Engineer: The target is a DUF1488 domain-containing protein from Oxalobacteraceae.

Target sequence: MIEYKGYRISVSALEQTWGFAFGEWNGAYRIWQTDNPEPIQGVVEGSAPSAYEAERKALRVVKFAIDDAIRRSGEHLRSALQHPDERLVF

Starting minibinder: SELEQDILQLRLDLKNLIKVQKEIKKSKSEKKLKLYRKDISEGIDAIAKLILKHKEHKERFFEIIKEILSGYSEEFYKEVKKKVIEKIKEAQ

In silico complex, binder last:
């Protein structure tokens, strides 16, 4: 469990136990924001050859997504205050 | 927890079922179709085993099955749900 920009992140690895990708791994994540008991959870697209690589990929994907979400919120707020767009129809 | 990890495993298994179903819909080869149908059966077995491991949480597992599979295809969701239930009954 790590903290990143107000989010708590848990990553793990899931081994594929059947099918054509048997023995490969996917990263998985659970992300909590303060005061929300229900995590955002999911499985990272694309497999990796080891649990370690799958976990590292999952952490990178999550951190990138959090950075992107924070950036979009700031850009959305700035746009709403200066220039209306199609999402701000009153 | 082991439950939360197995919930994530369920999500992976469901995504993989959808991938195999997409290959079935593309394929014209009877030989490939037999292999893909076997893959579907193996995936359904894996999902049934997860539910049997966590019987007291079966409703939560079926909620996730509905969430993911209905988002892809209502018909496929109903088919997989039926087969998972059949596999659970066979194991009891």
């Amino acid at each position: 469990m790590i903290e990143y920009k107000g989010y708590r992140i848990s990553v793990s690895a899931l081994e594929q136990t059947w099918g054509f990708a048997f023995g490969e791994w996917n990263g998985a994540y659970r992300i909590w924001q303060t005061d929300n008991p229900e995590p955002i959870q999911g499985v990272v697209e694309g497999s990796a050859p080891s649990a370690y690589e799958a976990e590292r990929k999952a952490l990178r994907v999550v951190k990138f997504a959090i950075d992107d979400a924070i950036r979009r919120s700031g850009e959305h707020l700035r746009s709403a205050l200066q220039h209306p767009d199609e999402r701000l129809v009153f | 927890s082991e439950l939360e990890q197995d919930i994530l495993q369920l999500r992976l298994d469901l995504k993989n079922l959808i991938k195999v179903q997409k290959e079935i819909k593309k394929s014209k080869s009877e030989k490939k179709l037999k292999l893909y149908r076997k893959d579907i059966s193996e995936g359904i077995d894996a999902i049934a085993k997860l539910i049997l491991k966590h019987k007291e949480h079966k409703e939560r597992f079926f909620e996730i099955i509905k969430e993911i599979l209905s988002g892809y295809s209502e018909e496929f969701y109903k088919e997989v749900k039926k087969k998972v239930i059949e596999k659970i009954k066979e194991a009891q």

Analyst: All structures and outcomes here are predicted, not measured, and real binding may differ.

Engineer: Is the design with L12M and L17R predicted to bind less well than the starting one?

Analyst: Yes, far less well. In the binder's first helix, Leu12 rests against target Leu14, Asn26 and Val43; methionine trades Val43 for target Gln16. Binder Leu17 lies against target Trp18, which arginine only grazes. Losing either hydrophobic contact could be responsible.

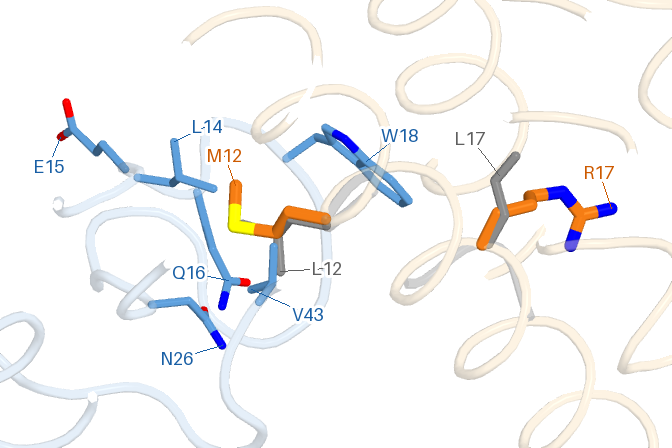
L12M and L17R near target Leu14, Gln16, Trp18, Asn26 and Val43, with old side chains gray, new ones orange and target residues blue. In every panel, a dashed line is a polar contact in that particular model; the text counts only contacts that most of the models share.

Engineer: Is predicted binding lower or higher after L8V?

Analyst: Much lower. Binder Leu8, also in the first helix, nestles against Leu14, Ala28, Gln41 and Gly42 on the target's strands. With valine, the binder cannot be placed reliably. The shorter side chain probably fails to reach that surface.

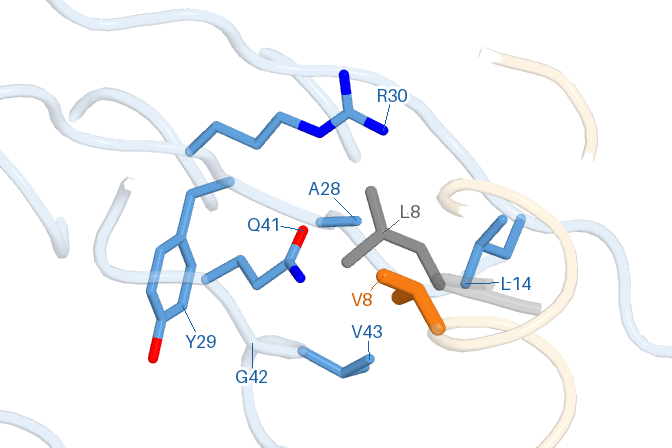
L8V beside target Leu14, Ala28, Gln41 and Gly42.

Engineer: Hypothetically, would E4G together with L8V make binding worse or better?

Analyst: Far worse, with no dependable complex predicted. Glycine removes the first-helix side chain that forms a salt bridge with target Arg30. Since L8V alone is already very damaging, the effect of E4G is unclear.

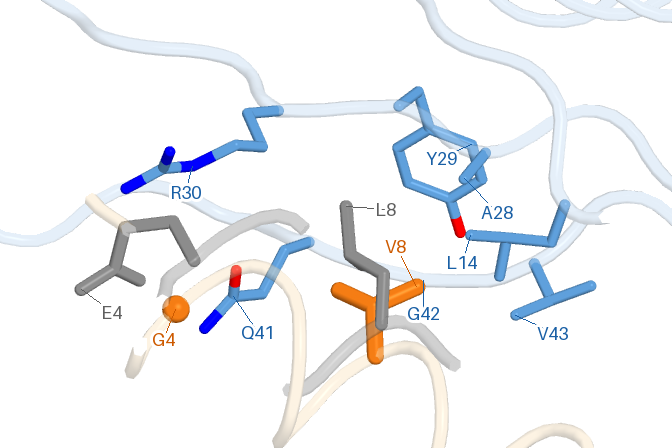
E4G and L8V near target Leu14, Ala28 and Arg30.

Engineer: Does the design with E4Q and R60K bind less well in the prediction?

Analyst: No, about as well. Binder Gln4 still leans on target Arg30 without the salt bridge, suggesting that the charge pair is dispensable. In the third helix, Arg60 brushes target Gln41, while lysine makes no lasting contact. Neither edit is kept.

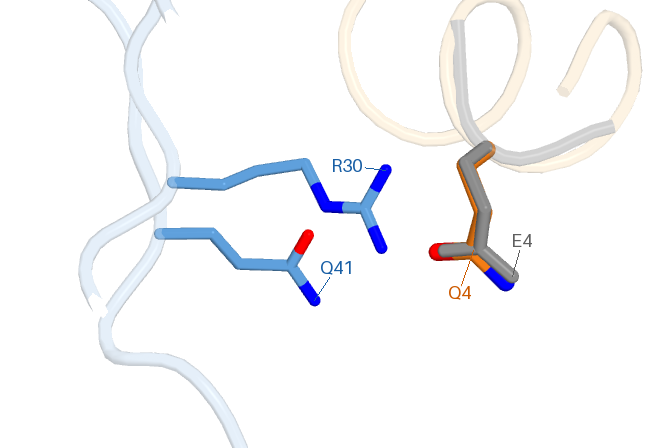
E4Q with target Arg30 and Gln41.

Engineer: Is expected binding lower or higher after Q9N?

Analyst: Neither; essentially the same. Gln9, in the binder's first helix, touches target Leu14 and hydrogen-bonds to the backbone of target Glu15. The shorter asparagine only skims Leu14, so those contacts seem to contribute little. Gln9 stays.

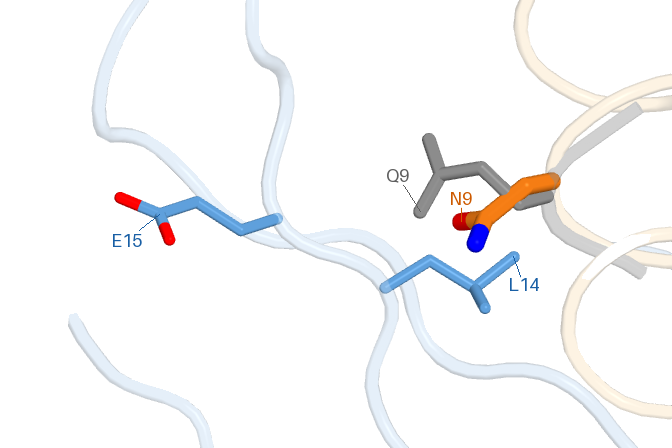
Q9N beside target Leu14 and Glu15.

Engineer: Would G43S make the binder worse or better?

Analyst: Far worse, by prediction. Binder Gly43 sits in the second helix, just touching target Trp18, and serine leaves no credible binding arrangement. There may be no room for a side chain so near the tryptophan ring.

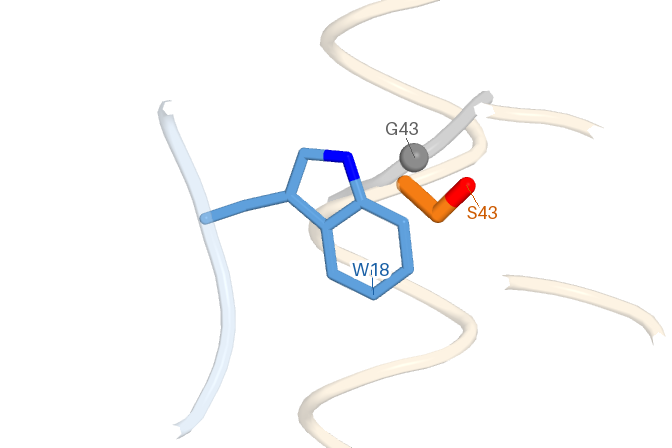
G43S next to target Trp18.

Engineer: Is the I40F design expected to bind less well than the current lead?

Analyst: No, just about as well. Neither isoleucine nor phenylalanine at this second-helix position touches the target consistently, which probably explains it. The starting design remains the current lead.

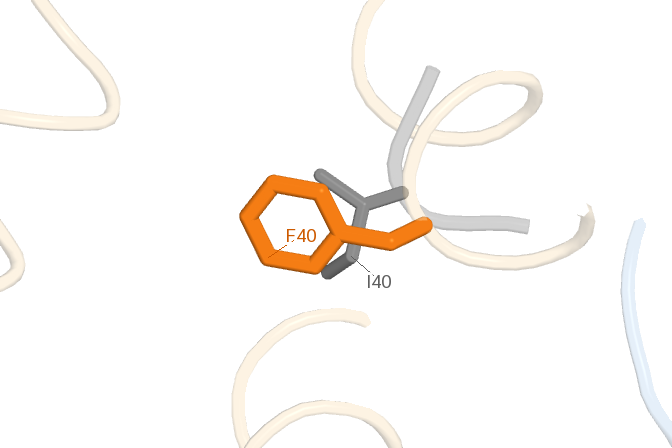
I40F in the binder, with no target residue near enough to draw.

Engineer: Is modelled binding lower or higher after D13H?

Analyst: Higher, and this design becomes the current lead. In the first helix, both Asp13 and His13 hydrogen-bond to target Trp18 and lie against it, so the contacts don't explain the gain. A largely neutral ring may suit the aromatic tryptophan better than a charged carboxylate does.

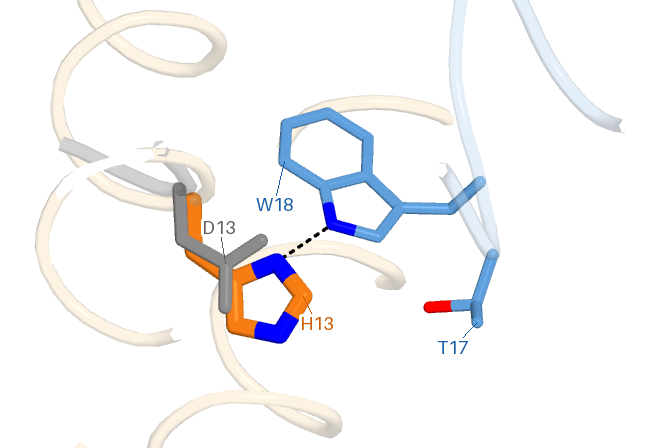
D13H beside target Thr17 and Trp18.

Engineer: Hypothetically, would L8H with H13F worsen or improve binding?

Analyst: Worsen it greatly; the prediction finds no trustworthy complex. In the current lead, Leu8 meets target Leu14, Ala28, Arg30 and Gly42, where a polar ring may fit poorly. Phenylalanine also cannot make the hydrogen bond from binder His13 to target Trp18. The two effects can't be separated.

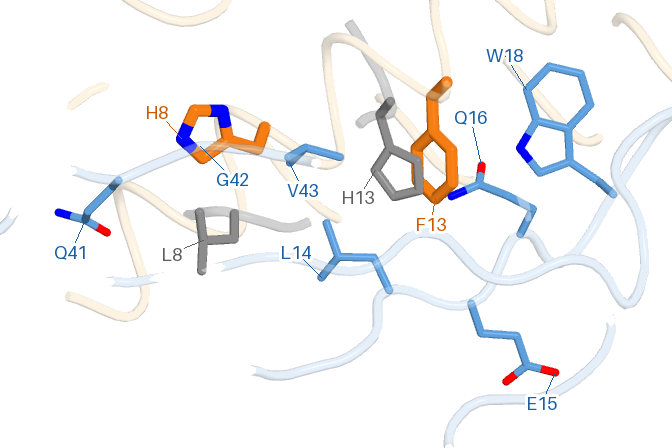
L8H and H13F near target Leu14, Trp18 and Gly42.

Engineer: Is the G43L design predicted to bind less well than the current lead?

Analyst: Yes, far less well. Glycine's light touch on target Trp18 gives way to an uncertain placement of the whole binder. Small, polar serine and large, hydrophobic leucine both fare badly, which points to lack of space.

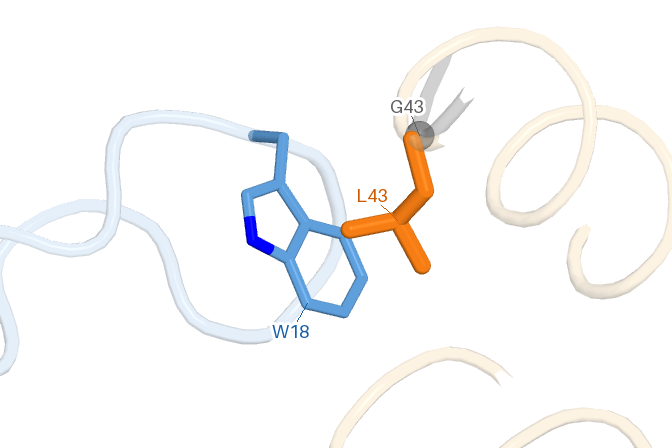
G43L next to target Trp18.

Engineer: Is computed binding lower or higher after L8M?

Analyst: Lower, though the drop is milder than with valine. Methionine keeps target Leu14, Ala28 and Arg30 but loses Gly42, while binder Glu42 gains contact with target Trp18. A long hydrophobic chain seems to substitute only partly for leucine's branched shape.

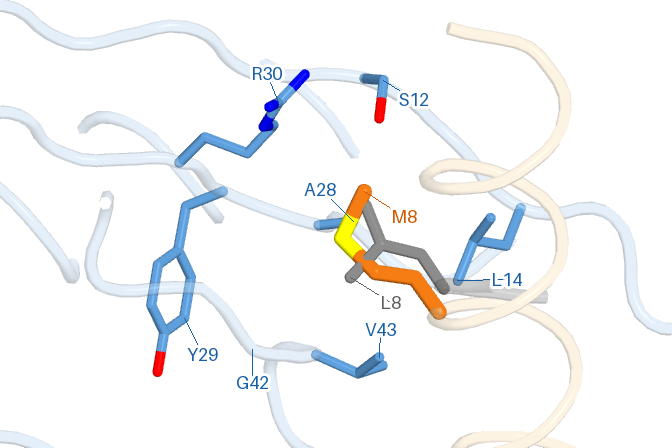
L8M among target Leu14, Ala28, Arg30 and Gly42.

Engineer: Would H13V plus E23F make this binder worse or better?

Analyst: Much worse, as modelled. Binder Val13 still touches target Trp18 but loses the hydrogen bond. Further along the first helix, Glu23 rests on target Phe20, whereas phenylalanine finds no stable partner. New contacts from binder Leu12, Asp39 and Glu42 to target Gln16, Gly19 and Trp18, respectively, don't compensate. Either edit could be the costly one.

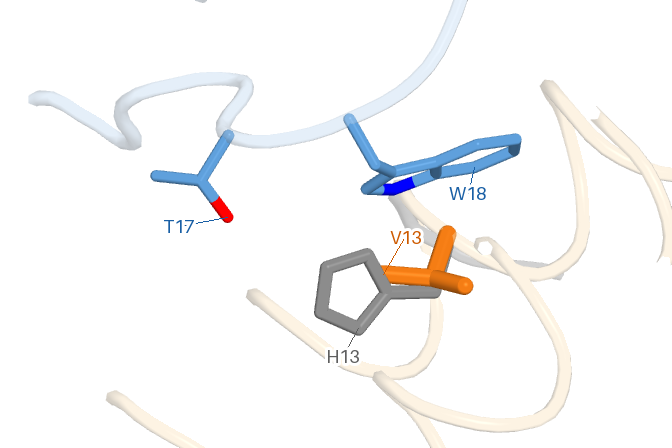
H13V beside target Thr17 and Trp18.

Engineer: Does the design with L17V and V20R bind less well than the current lead?

Analyst: Yes, less well in the prediction. These first-helix positions keep their partners, target Trp18 for position 17 and Phe20 for position 20, but binder Glu23 loses touch with Phe20. Valine may cover the tryptophan less fully, or arginine may disturb its neighbours.

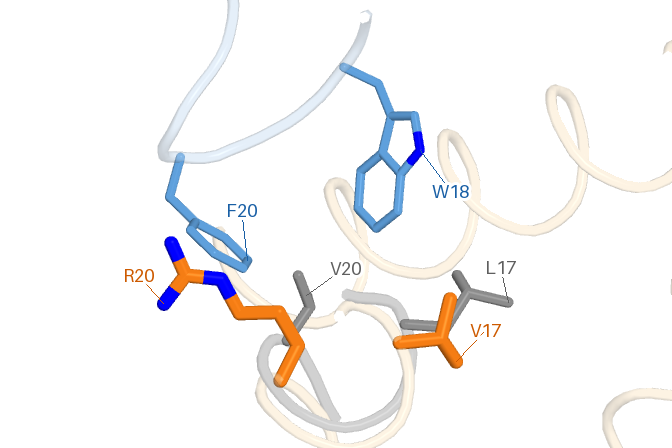
L17V and V20R with target Trp18 and Phe20.

Engineer: Is predicted binding lower or higher after E42R?

Analyst: Neither; essentially unchanged. Glu42, in the binder's second helix, grazes target Trp18 and Gly19, and arginine settles against Trp18. That closer contact and reversed charge bring no evident benefit, so Glu42 stays.

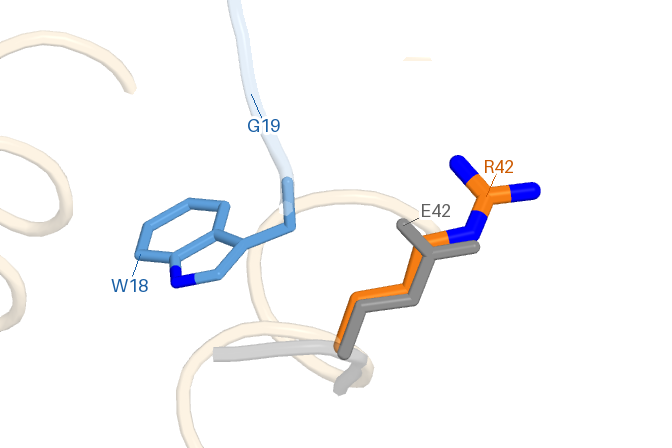
E42R near target Trp18 and Gly19.

Engineer: Hypothetically, would N16I make binding worse or better?

Analyst: Neither, by prediction, so it isn't kept. In the first helix, Asn16 hydrogen-bonds to target Gln16 and touches Trp18; isoleucine touches both without the bond. Binder Leu12 gains target Gln16 and binder Lys15 gains packing against target Val43. However, binder Gln5 loses its bond to the target Ala13 backbone, and binder Gln9 leaves target Leu14. These changes may cancel.

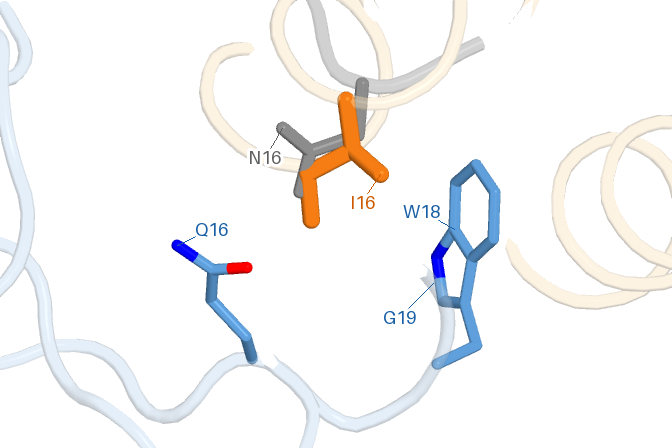
N16I beside target Gln16, Trp18 and Gly19.

Engineer: Is the design with S27T and D39W expected to bind less well than the current lead?

Analyst: No, it is predicted to bind better, and both edits are kept. In the second helix, Asp39 only skims the target loop of Trp18, Gly19 and Phe20, while tryptophan lies against each of them. Binder Leu12, Lys19 and Glu42 also gain contact with target Gln16, Phe20 and Trp18, respectively. Binder position 27, in a loop, has no persistent target contact either way. A broad ring covering the aromatic loop is the likelier cause, though no design isolates it.

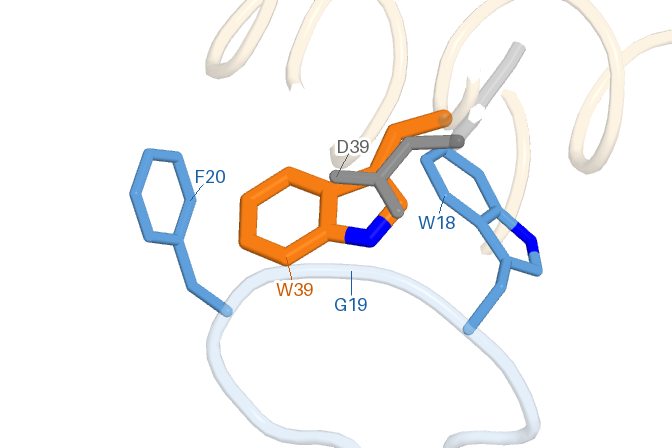
D39W with target Trp18, Gly19 and Phe20.

Engineer: Which design comes out best overall?

Analyst: The one carrying D13H, S27T and D39W. It is predicted to bind far better than the start, with a confidently modelled interface.

Its sequence: SELEQDILQLRLHLKNLIKVQKEIKKTKSEKKLKLYRKWISEGIDAIAKLILKHKEHKERFFEIIKEILSGYSEEFYKEVKKKVIEKIKEAQ

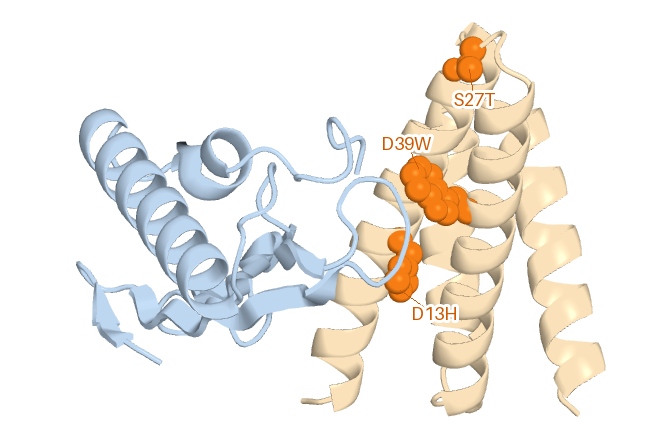
The whole final complex, with the target pale blue, the binder pale orange and the D13H, S27T and D39W side chains as orange spheres.

Engineer: What does this target want from a binder?

Analyst: The predictions favor covering two areas. On the target's strands, around Leu14, they favor leucine at binder position 8 over valine or methionine. Binder Leu12 packs alongside, though its importance is less certain, and binder Gln5 hydrogen-bonds to target Ser12 and the Ala13 backbone.

At the target loop from Trp18 to Phe20, they favor histidine at binder position 13, probably tryptophan at 39, and glycine at 43, apparently to leave room. Binder Leu17 and Val20 supply hydrophobic contacts there, and Glu23 and Tyr36 also meet the target's Phe20.

Binder positions 4, 9, 16, 40, 42 and 60 tolerate the particular edits E4Q, Q9N, N16I, I40F, E42R and R60K. The clearest things to avoid are shortening Leu8 and adding a side chain at Gly43. Paired edits also suggest caution about arginine at binder positions 17 or 20, and about losing the hydrogen bond from position 13 to target Trp18.